The target is a PemK/MazF family toxin of a type II toxin-antitoxin system from Planctomycetia.

Target sequence: MKLQRGDVVFLRFPFSDGTGSKVRPAVVVQSDRDNQRLESTIVVSITGNTRLVGKEPGHILVDVNTPEGKAAGLRFTSAVNTHGLFTLHTKLIEEHVGQLSPRLMAAVDATSKSGFVSEKTGK

Starting nanobody, numbered sequentially along the chain: QVQLQESGGGLVQAGDSLRLSCTTSGSISNFNNMGWFRQAPGEEREFGASISYLGYTSYADSVKGRFTISRDNAKNTVYLQMNSLKAEDTAVYYCAAEDEDSDGPDYGMDYWGQGTQVTVSS

Predicted structure:
Amino acid sequence: MKLQRGDVVFLRFPFSDGTGSKVRPAVVVQSDRDNQRLESTIVVSITGNTRLVGKEPGHILVDVNTPEGKAAGLRFTSAVNTHGLFTLHTKLIEEHVGQLSPRLMAAVDATSKSGFVSEKTGK
Amino acid sequence: QVQLQESGGGLVQAGDSLRLSCTTSGSISNFNNMGWFRQAPGEEREFGASISYLGYTSYADSVKGRFTISRDNAKNTVYLQMNSLKAEDTAVYYCAAEDEDSDGPDYGMDYWGQGTQVTVSS
């Protein structure tokens, strides 16, 4: 699968109680160079919970009423949660639905640096 | 357990208006998103409109400009005002809600109502 940094993707996760699964959106934050050479990628989660936007660092609004937010491919106005960062095998990505703008990606990067030391695994 | 109940459906003429209501058994503030979906006979259920916790709205292109979603938090109710109705708006309309604890937008909302029939005669 060809992935680019800023791609908005859907992942399937089991329910915590084991009764099924949910599709969850995420943003690819791994570099394009690493996406081209590795079978794993790094993502941050997207949540429909917008309550913390403007209140907590690391919650960045994706407003689907804007051209920028429409390009993300999300149906509902959502938030990128930069604290929900994880590594996964690219085979687990079910769908590519859009892309975050450079402006939104810059906000993701800025918030990650202010809140955490982000570490890429030796890939 | 969260219960959603739709009301306000019925038979109307093309060009008419109709307002649907969806009442929740719990506080509406417990949902990240609420919305309306519809399903015509023989078709897949499709997205119509949604409203987020902060009040951001979204609409399918087929209804944009004609339908308006709104809410009254004190009444735990979400409304769909449908204006300039067309025969192709004939469907069962479902209210749906995304739970506060959901980790992201999910095309299959966590809770669904039983649906209310809207029939638009030409």

All structures and outcomes here come from computational prediction, not from measurement.

Is the N30E/S50N variant predicted to bind the target less well than the starting design?

Result: No, it is predicted to bind better, and it becomes the parent. Binder position 30 in CDR1 still only grazes target Arg51, and position 50 in CDR2 still rests against target Phe76. Binder Asp103 even loses its salt bridge to target Arg24. The contacts do not explain the gain, and neither swap can be credited alone.

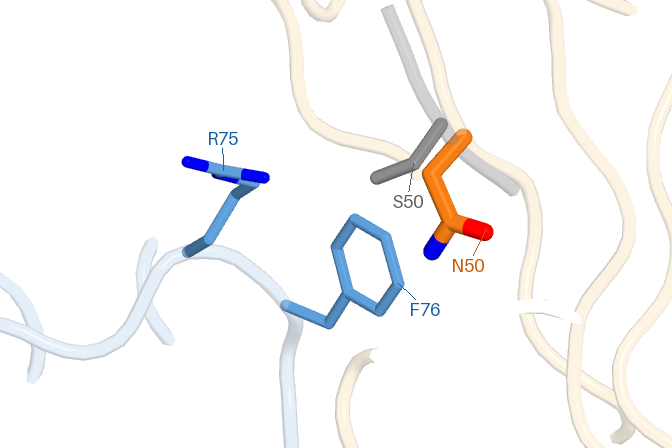
S50N near target Arg75 and Phe76, with the old side chain gray, the new one orange and target residues blue. Dashes in these pictures mark polar contacts in a single prediction; the text counts only contacts that most of the models share.

Does the F31W/N32H/E100D variant gain or lose predicted affinity compared with the parent?

Result: It loses a great deal, and no reliable pose emerges. In the parent, all three binder positions engage target Arg51: Phe31 through a backbone hydrogen bond, Asn32 through a hydrogen bond and Glu100 through a salt bridge. Larger rings in CDR1 and a shorter acid in CDR3 may disrupt this cluster.

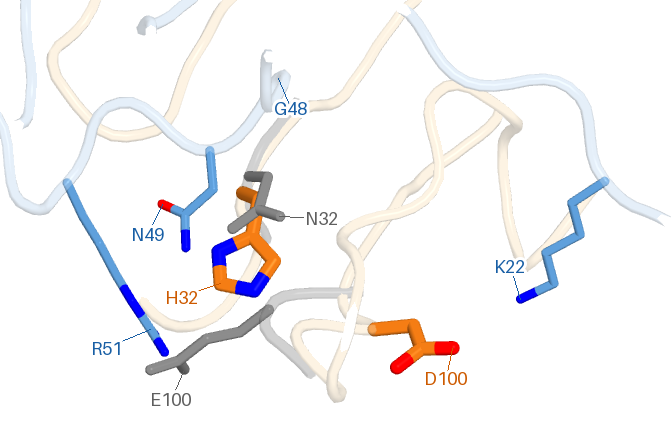
N32H and E100D with target Lys22, Gly48, Asn49 and Arg51.

If you tried P105M in the binder, what predicted outcome would you anticipate?

Result: Essentially no change, so the parent stays. Pro105 in CDR3 lies against target Arg24, Pro25 and Ser45 through Thr47. Methionine instead touches target Phe86 and makes a backbone hydrogen bond to Arg24. Binder Asp106 gains a salt bridge to that arginine, while binder Tyr107 leaves target Phe10 and Leu74. The loop seems to trade one set of contacts for a comparable one.

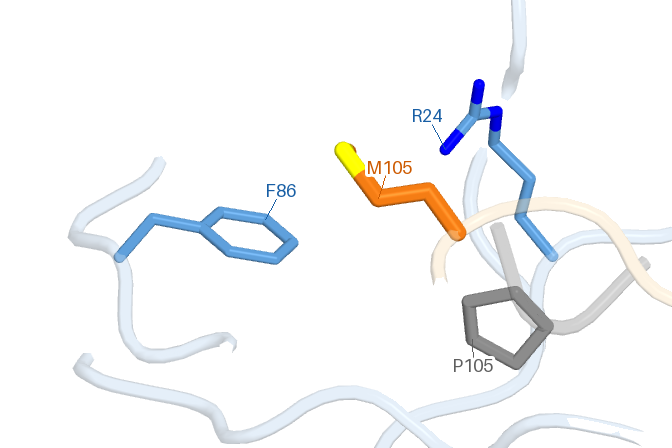
P105M with target Arg24 and Phe86, the parent laid onto the new pose.

Is the E30A/S52T variant a predicted improvement over the parent?

Result: No, it is on par and is not kept. Binder Ala30 brushes target Arg51 just as glutamate does. In CDR2, threonine's extra methyl turns a marginal contact into packing against target Thr50 and Thr77, with no net benefit. Unless the swaps cancel, position 30 does not need a charge.

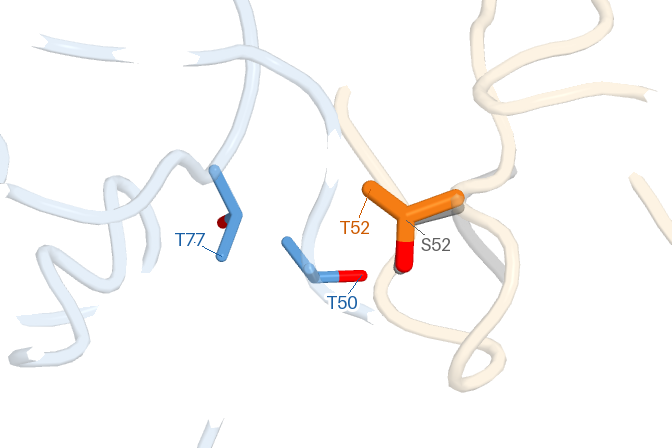
S52T beside target Thr50 and Thr77.

Is the N32I/Y107I variant expected to bind less well than the parent?

Result: Yes, far less well, with no dependable pose. Binder Asn32 hydrogen-bonds to target Arg51. Binder Tyr107 in CDR3 contacts target Phe10, Pro25, Leu74 and Phe76 and hydrogen-bonds to Ser78. Isoleucine's side chain cannot form either bond and lacks tyrosine's reach, so either swap could be responsible.

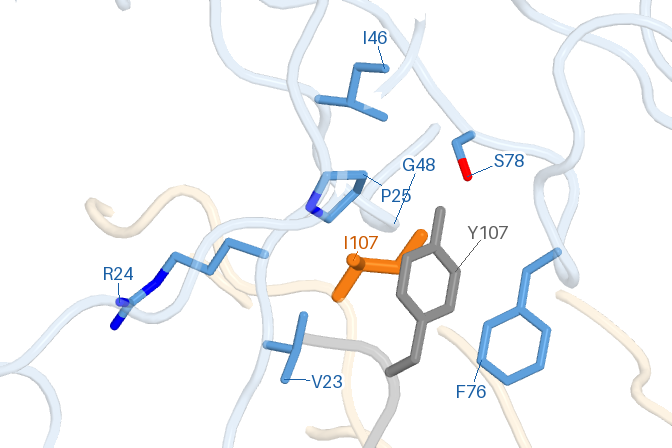
Y107I with target Val23, Arg24, Pro25, Ile46, Gly48, Phe76 and Ser78.

Explain whether the N50M variant gains or loses modelled affinity compared with the parent.

Result: It loses affinity in the model. Binder Met50 still meets target Phe76, but nearby binder Ser58 shifts its hydrogen bond from the backbone of target Arg75 to that of Thr77. Binder Tyr56 also loses contact with target Asp63. Methionine often suits an aromatic neighbour, but here its length may displace CDR2.

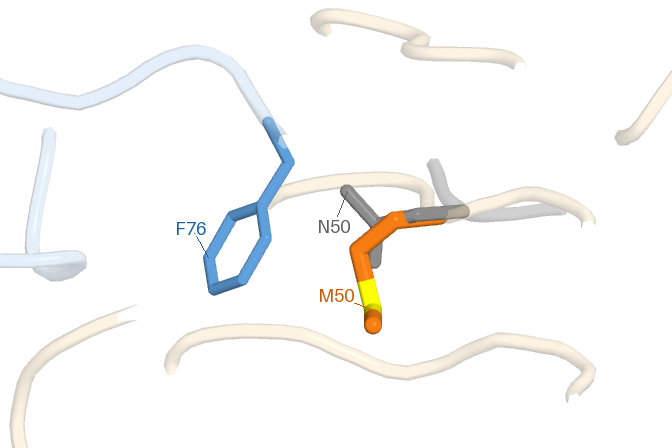
N50M beside target Phe76.

What would you expect the model to predict for Y53R/D106F?

Result: A steep decline, without a trustworthy pose. Binder Tyr53 in CDR2 lies against target Arg51, so arginine would bring two positive charges together. In CDR3, Asp106 only skims target Lys22 and Val23, and phenylalanine replaces its charge with bulk. Repulsion is a plausible cause, but the swaps are not separated.

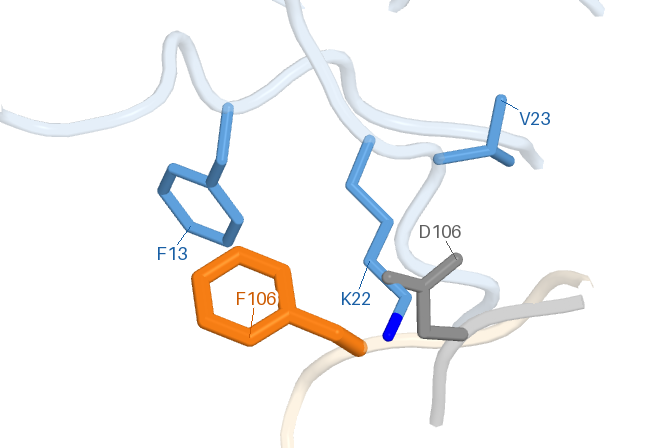
D106F with target Phe13, Lys22 and Val23.

Does Y53D improve on the parent's predicted binding?

Result: No, it is about level and is not carried forward. Binder Asp53 keeps the contact with target Arg51 and adds a salt bridge. However, binder Asn33 loses its hydrogen bond to the backbone of target Gly48, and binder Leu54 and Tyr56 lose contact with target Thr50 and Asp63, respectively. These losses may offset the new charge pair.

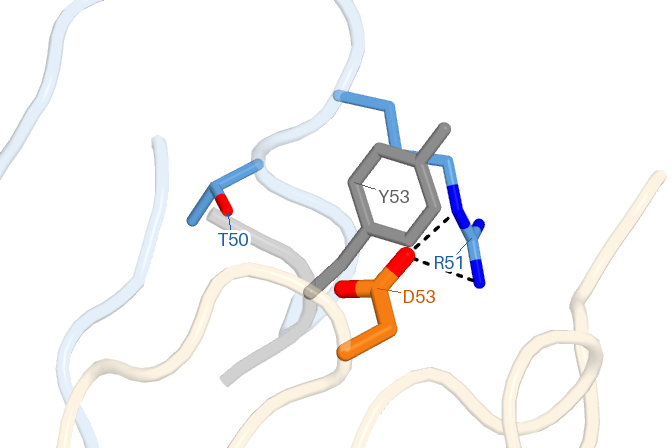
Y53D near target Thr50 and Arg51.

Does the model have the S58D/P105Y variant binding less well than the parent?

Result: Yes, predicted binding is weaker. Binder Asp58 in CDR2 gives up serine's hydrogen bond to the backbone of target Arg75 and bonds to Asn65 and Thr77 instead. Binder Tyr105 leaves proline's site near target Arg24 and Pro25 for His83, Gly84 and Phe86, and binder Tyr107 loses its bond to target Ser78. The many new contacts apparently do not repay those lost.

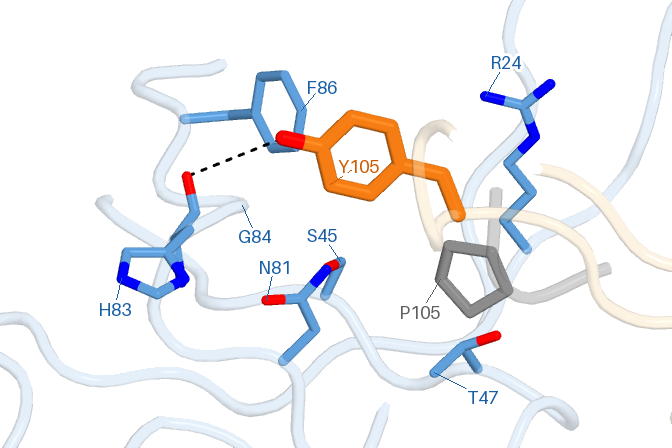
P105Y with target Arg24, Ser45, Thr47, Asn81, His83, Gly84 and Phe86, the parent laid onto the new pose.

Does the S29I/S58V/E98R variant gain or lose computed affinity relative to the parent?

Result: It loses heavily, and the model finds no convincing pose. Binder Ser29 in CDR1 makes a backbone hydrogen bond to target Arg51, which a branched side chain might disturb. Val58 lacks the hydroxyl that bonds to the backbone of target Arg75. Arg98 reverses a CDR3 charge at the edge of target Gly48 and Asn49. Any of these could contribute.

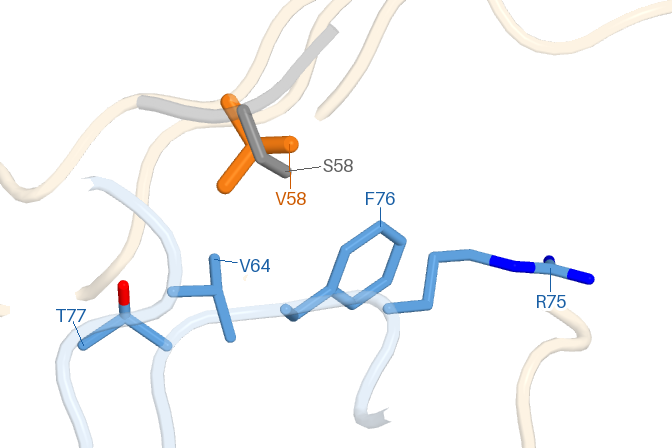
S58V with target Val64, Arg75, Phe76 and Thr77.

If you tried N32Q, what change in predicted binding would you anticipate?

Result: A large decline. Binder Gln32 keeps the amide but is one methylene longer. It hydrogen-bonds to the side chain and backbone of target Asn49 and no longer to Arg51. Asparagine's exact reach seems to matter, which fits the poor outcomes of the variants containing His32 and Ile32.

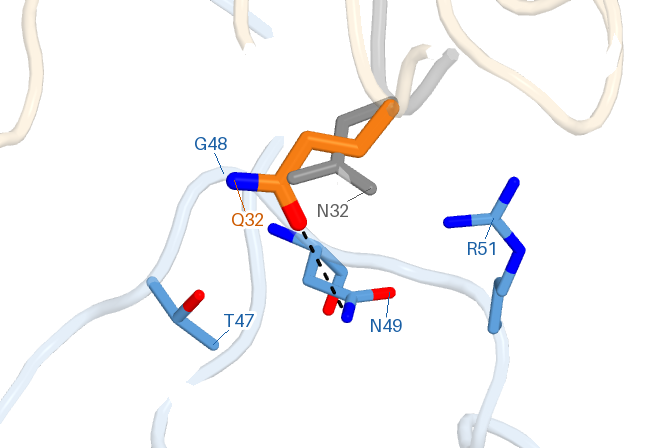
N32Q with target Thr47, Gly48, Asn49 and Arg51.

Is the L54T variant an improvement over the parent in the prediction?

Result: Yes, it is a predicted improvement and becomes the parent. Binder Leu54 in CDR2 simply rests on target Thr50. Threonine keeps that contact, adds a hydrogen bond to it and also touches target Arg51. A small hydroxyl-bearing side chain appears to suit this polar loop better, even though binder Tyr56 loses contact with target Asp63.

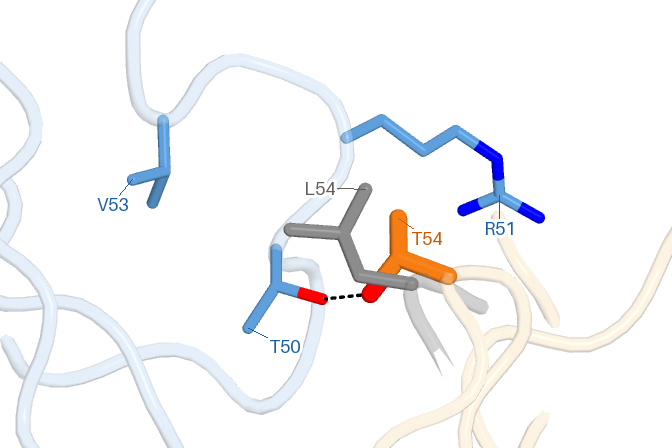
L54T with target Thr50, Arg51 and Val53.

Is the N33F variant predicted to bind less well than the parent?

Result: Yes, much less well. Binder Phe33 in CDR1 still touches target Phe76, but asparagine's hydrogen bond to the backbone of target Gly48 is gone, as is binder Ser58's bond to the backbone of target Arg75. Y53D loses the Gly48 bond at no net cost, so crowding by the ring may be the larger problem.

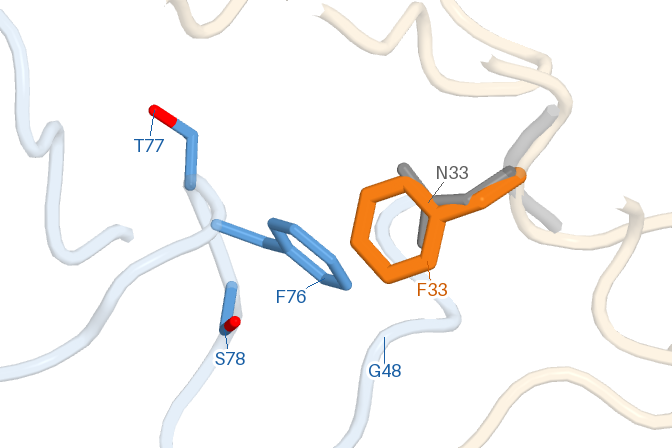
N33F with target Gly48, Phe76, Thr77 and Ser78.

Explain whether the P105G/Y107R/G108S variant gains or loses predicted affinity compared with the parent.

Result: It gains predicted affinity and becomes the parent. Binder position 105 makes only glancing contact in both this variant and its parent. Arg107 keeps tyrosine's contact with target Phe10 and adds a salt bridge to target Glu95, despite lying near the positive Arg75. Where Gly108 has no steady contact, Ser108 hydrogen-bonds to target Lys22 and the backbone of Val23. Binder Ser102 and Asp103 also gain bonds to target Lys22 and Thr47, respectively. Glycine's flexibility may help CDR3 settle this way, but the credit belongs to the swaps as a set.

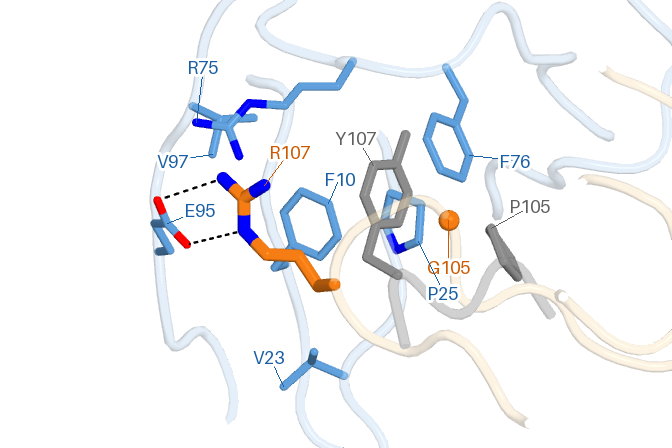
Y107R and P105G with target Phe10, Val23, Pro25, Arg75, Phe76, Glu95 and Val97.

What predicted outcome would you anticipate from Y53E?

Result: Essentially no change, so the parent stays. Like aspartate, binder Glu53 contacts target Arg51 and forms a salt bridge, this time without losses elsewhere. Tyrosine's ring against the arginine may be worth about as much as a charge pair.

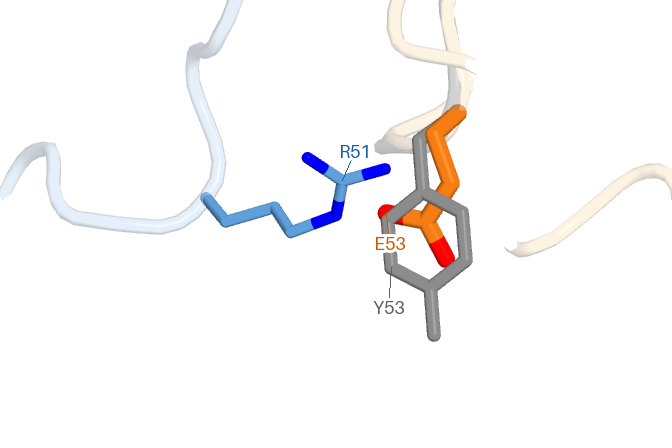
Y53E beside target Arg51.

The best design overall carries N30E/S50N/L54T/P105G/Y107R/G108S. It has a confidently modelled interface and is predicted to bind far better than the starting design.

Final sequence: QVQLQESGGGLVQAGDSLRLSCTTSGSISEFNNMGWFRQAPGEEREFGANISYTGYTSYADSVKGRFTISRDNAKNTVYLQMNSLKAEDTAVYYCAAEDEDSDGGDRSMDYWGQGTQVTVSS

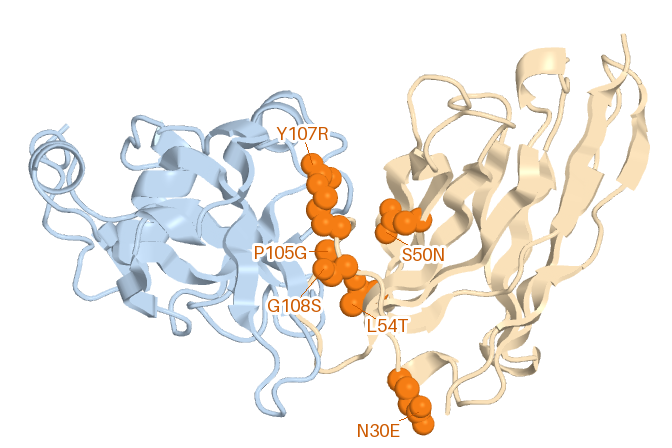
The final complex, with the target pale blue, the binder pale orange and side chains that differ from the start as orange spheres.

The predictions favor a binder that surrounds target Arg51, with backbone hydrogen bonds from positions 29 and 31, asparagine at 32, glutamate at 100 and tyrosine or an acid at 53. Threonine at 54 adds a bond to target Thr50. Around target Phe76, they favor compact asparagines at binder positions 33 and 50, alongside Phe47 and Met109, with Ser58 bonded to the backbone of target Arg75. In CDR3, they favor Gly105, Arg107 and Ser108 together, reaching target Lys22, Val23 and Glu95.

The predictions argue against lengthening binder Asn32, adding bulk at 33 or 50 and, less certainly, placing a positive charge at 53 or replacing Ser58. Extra contacts alone do not ensure a predicted gain, especially when they displace existing hydrogen bonds.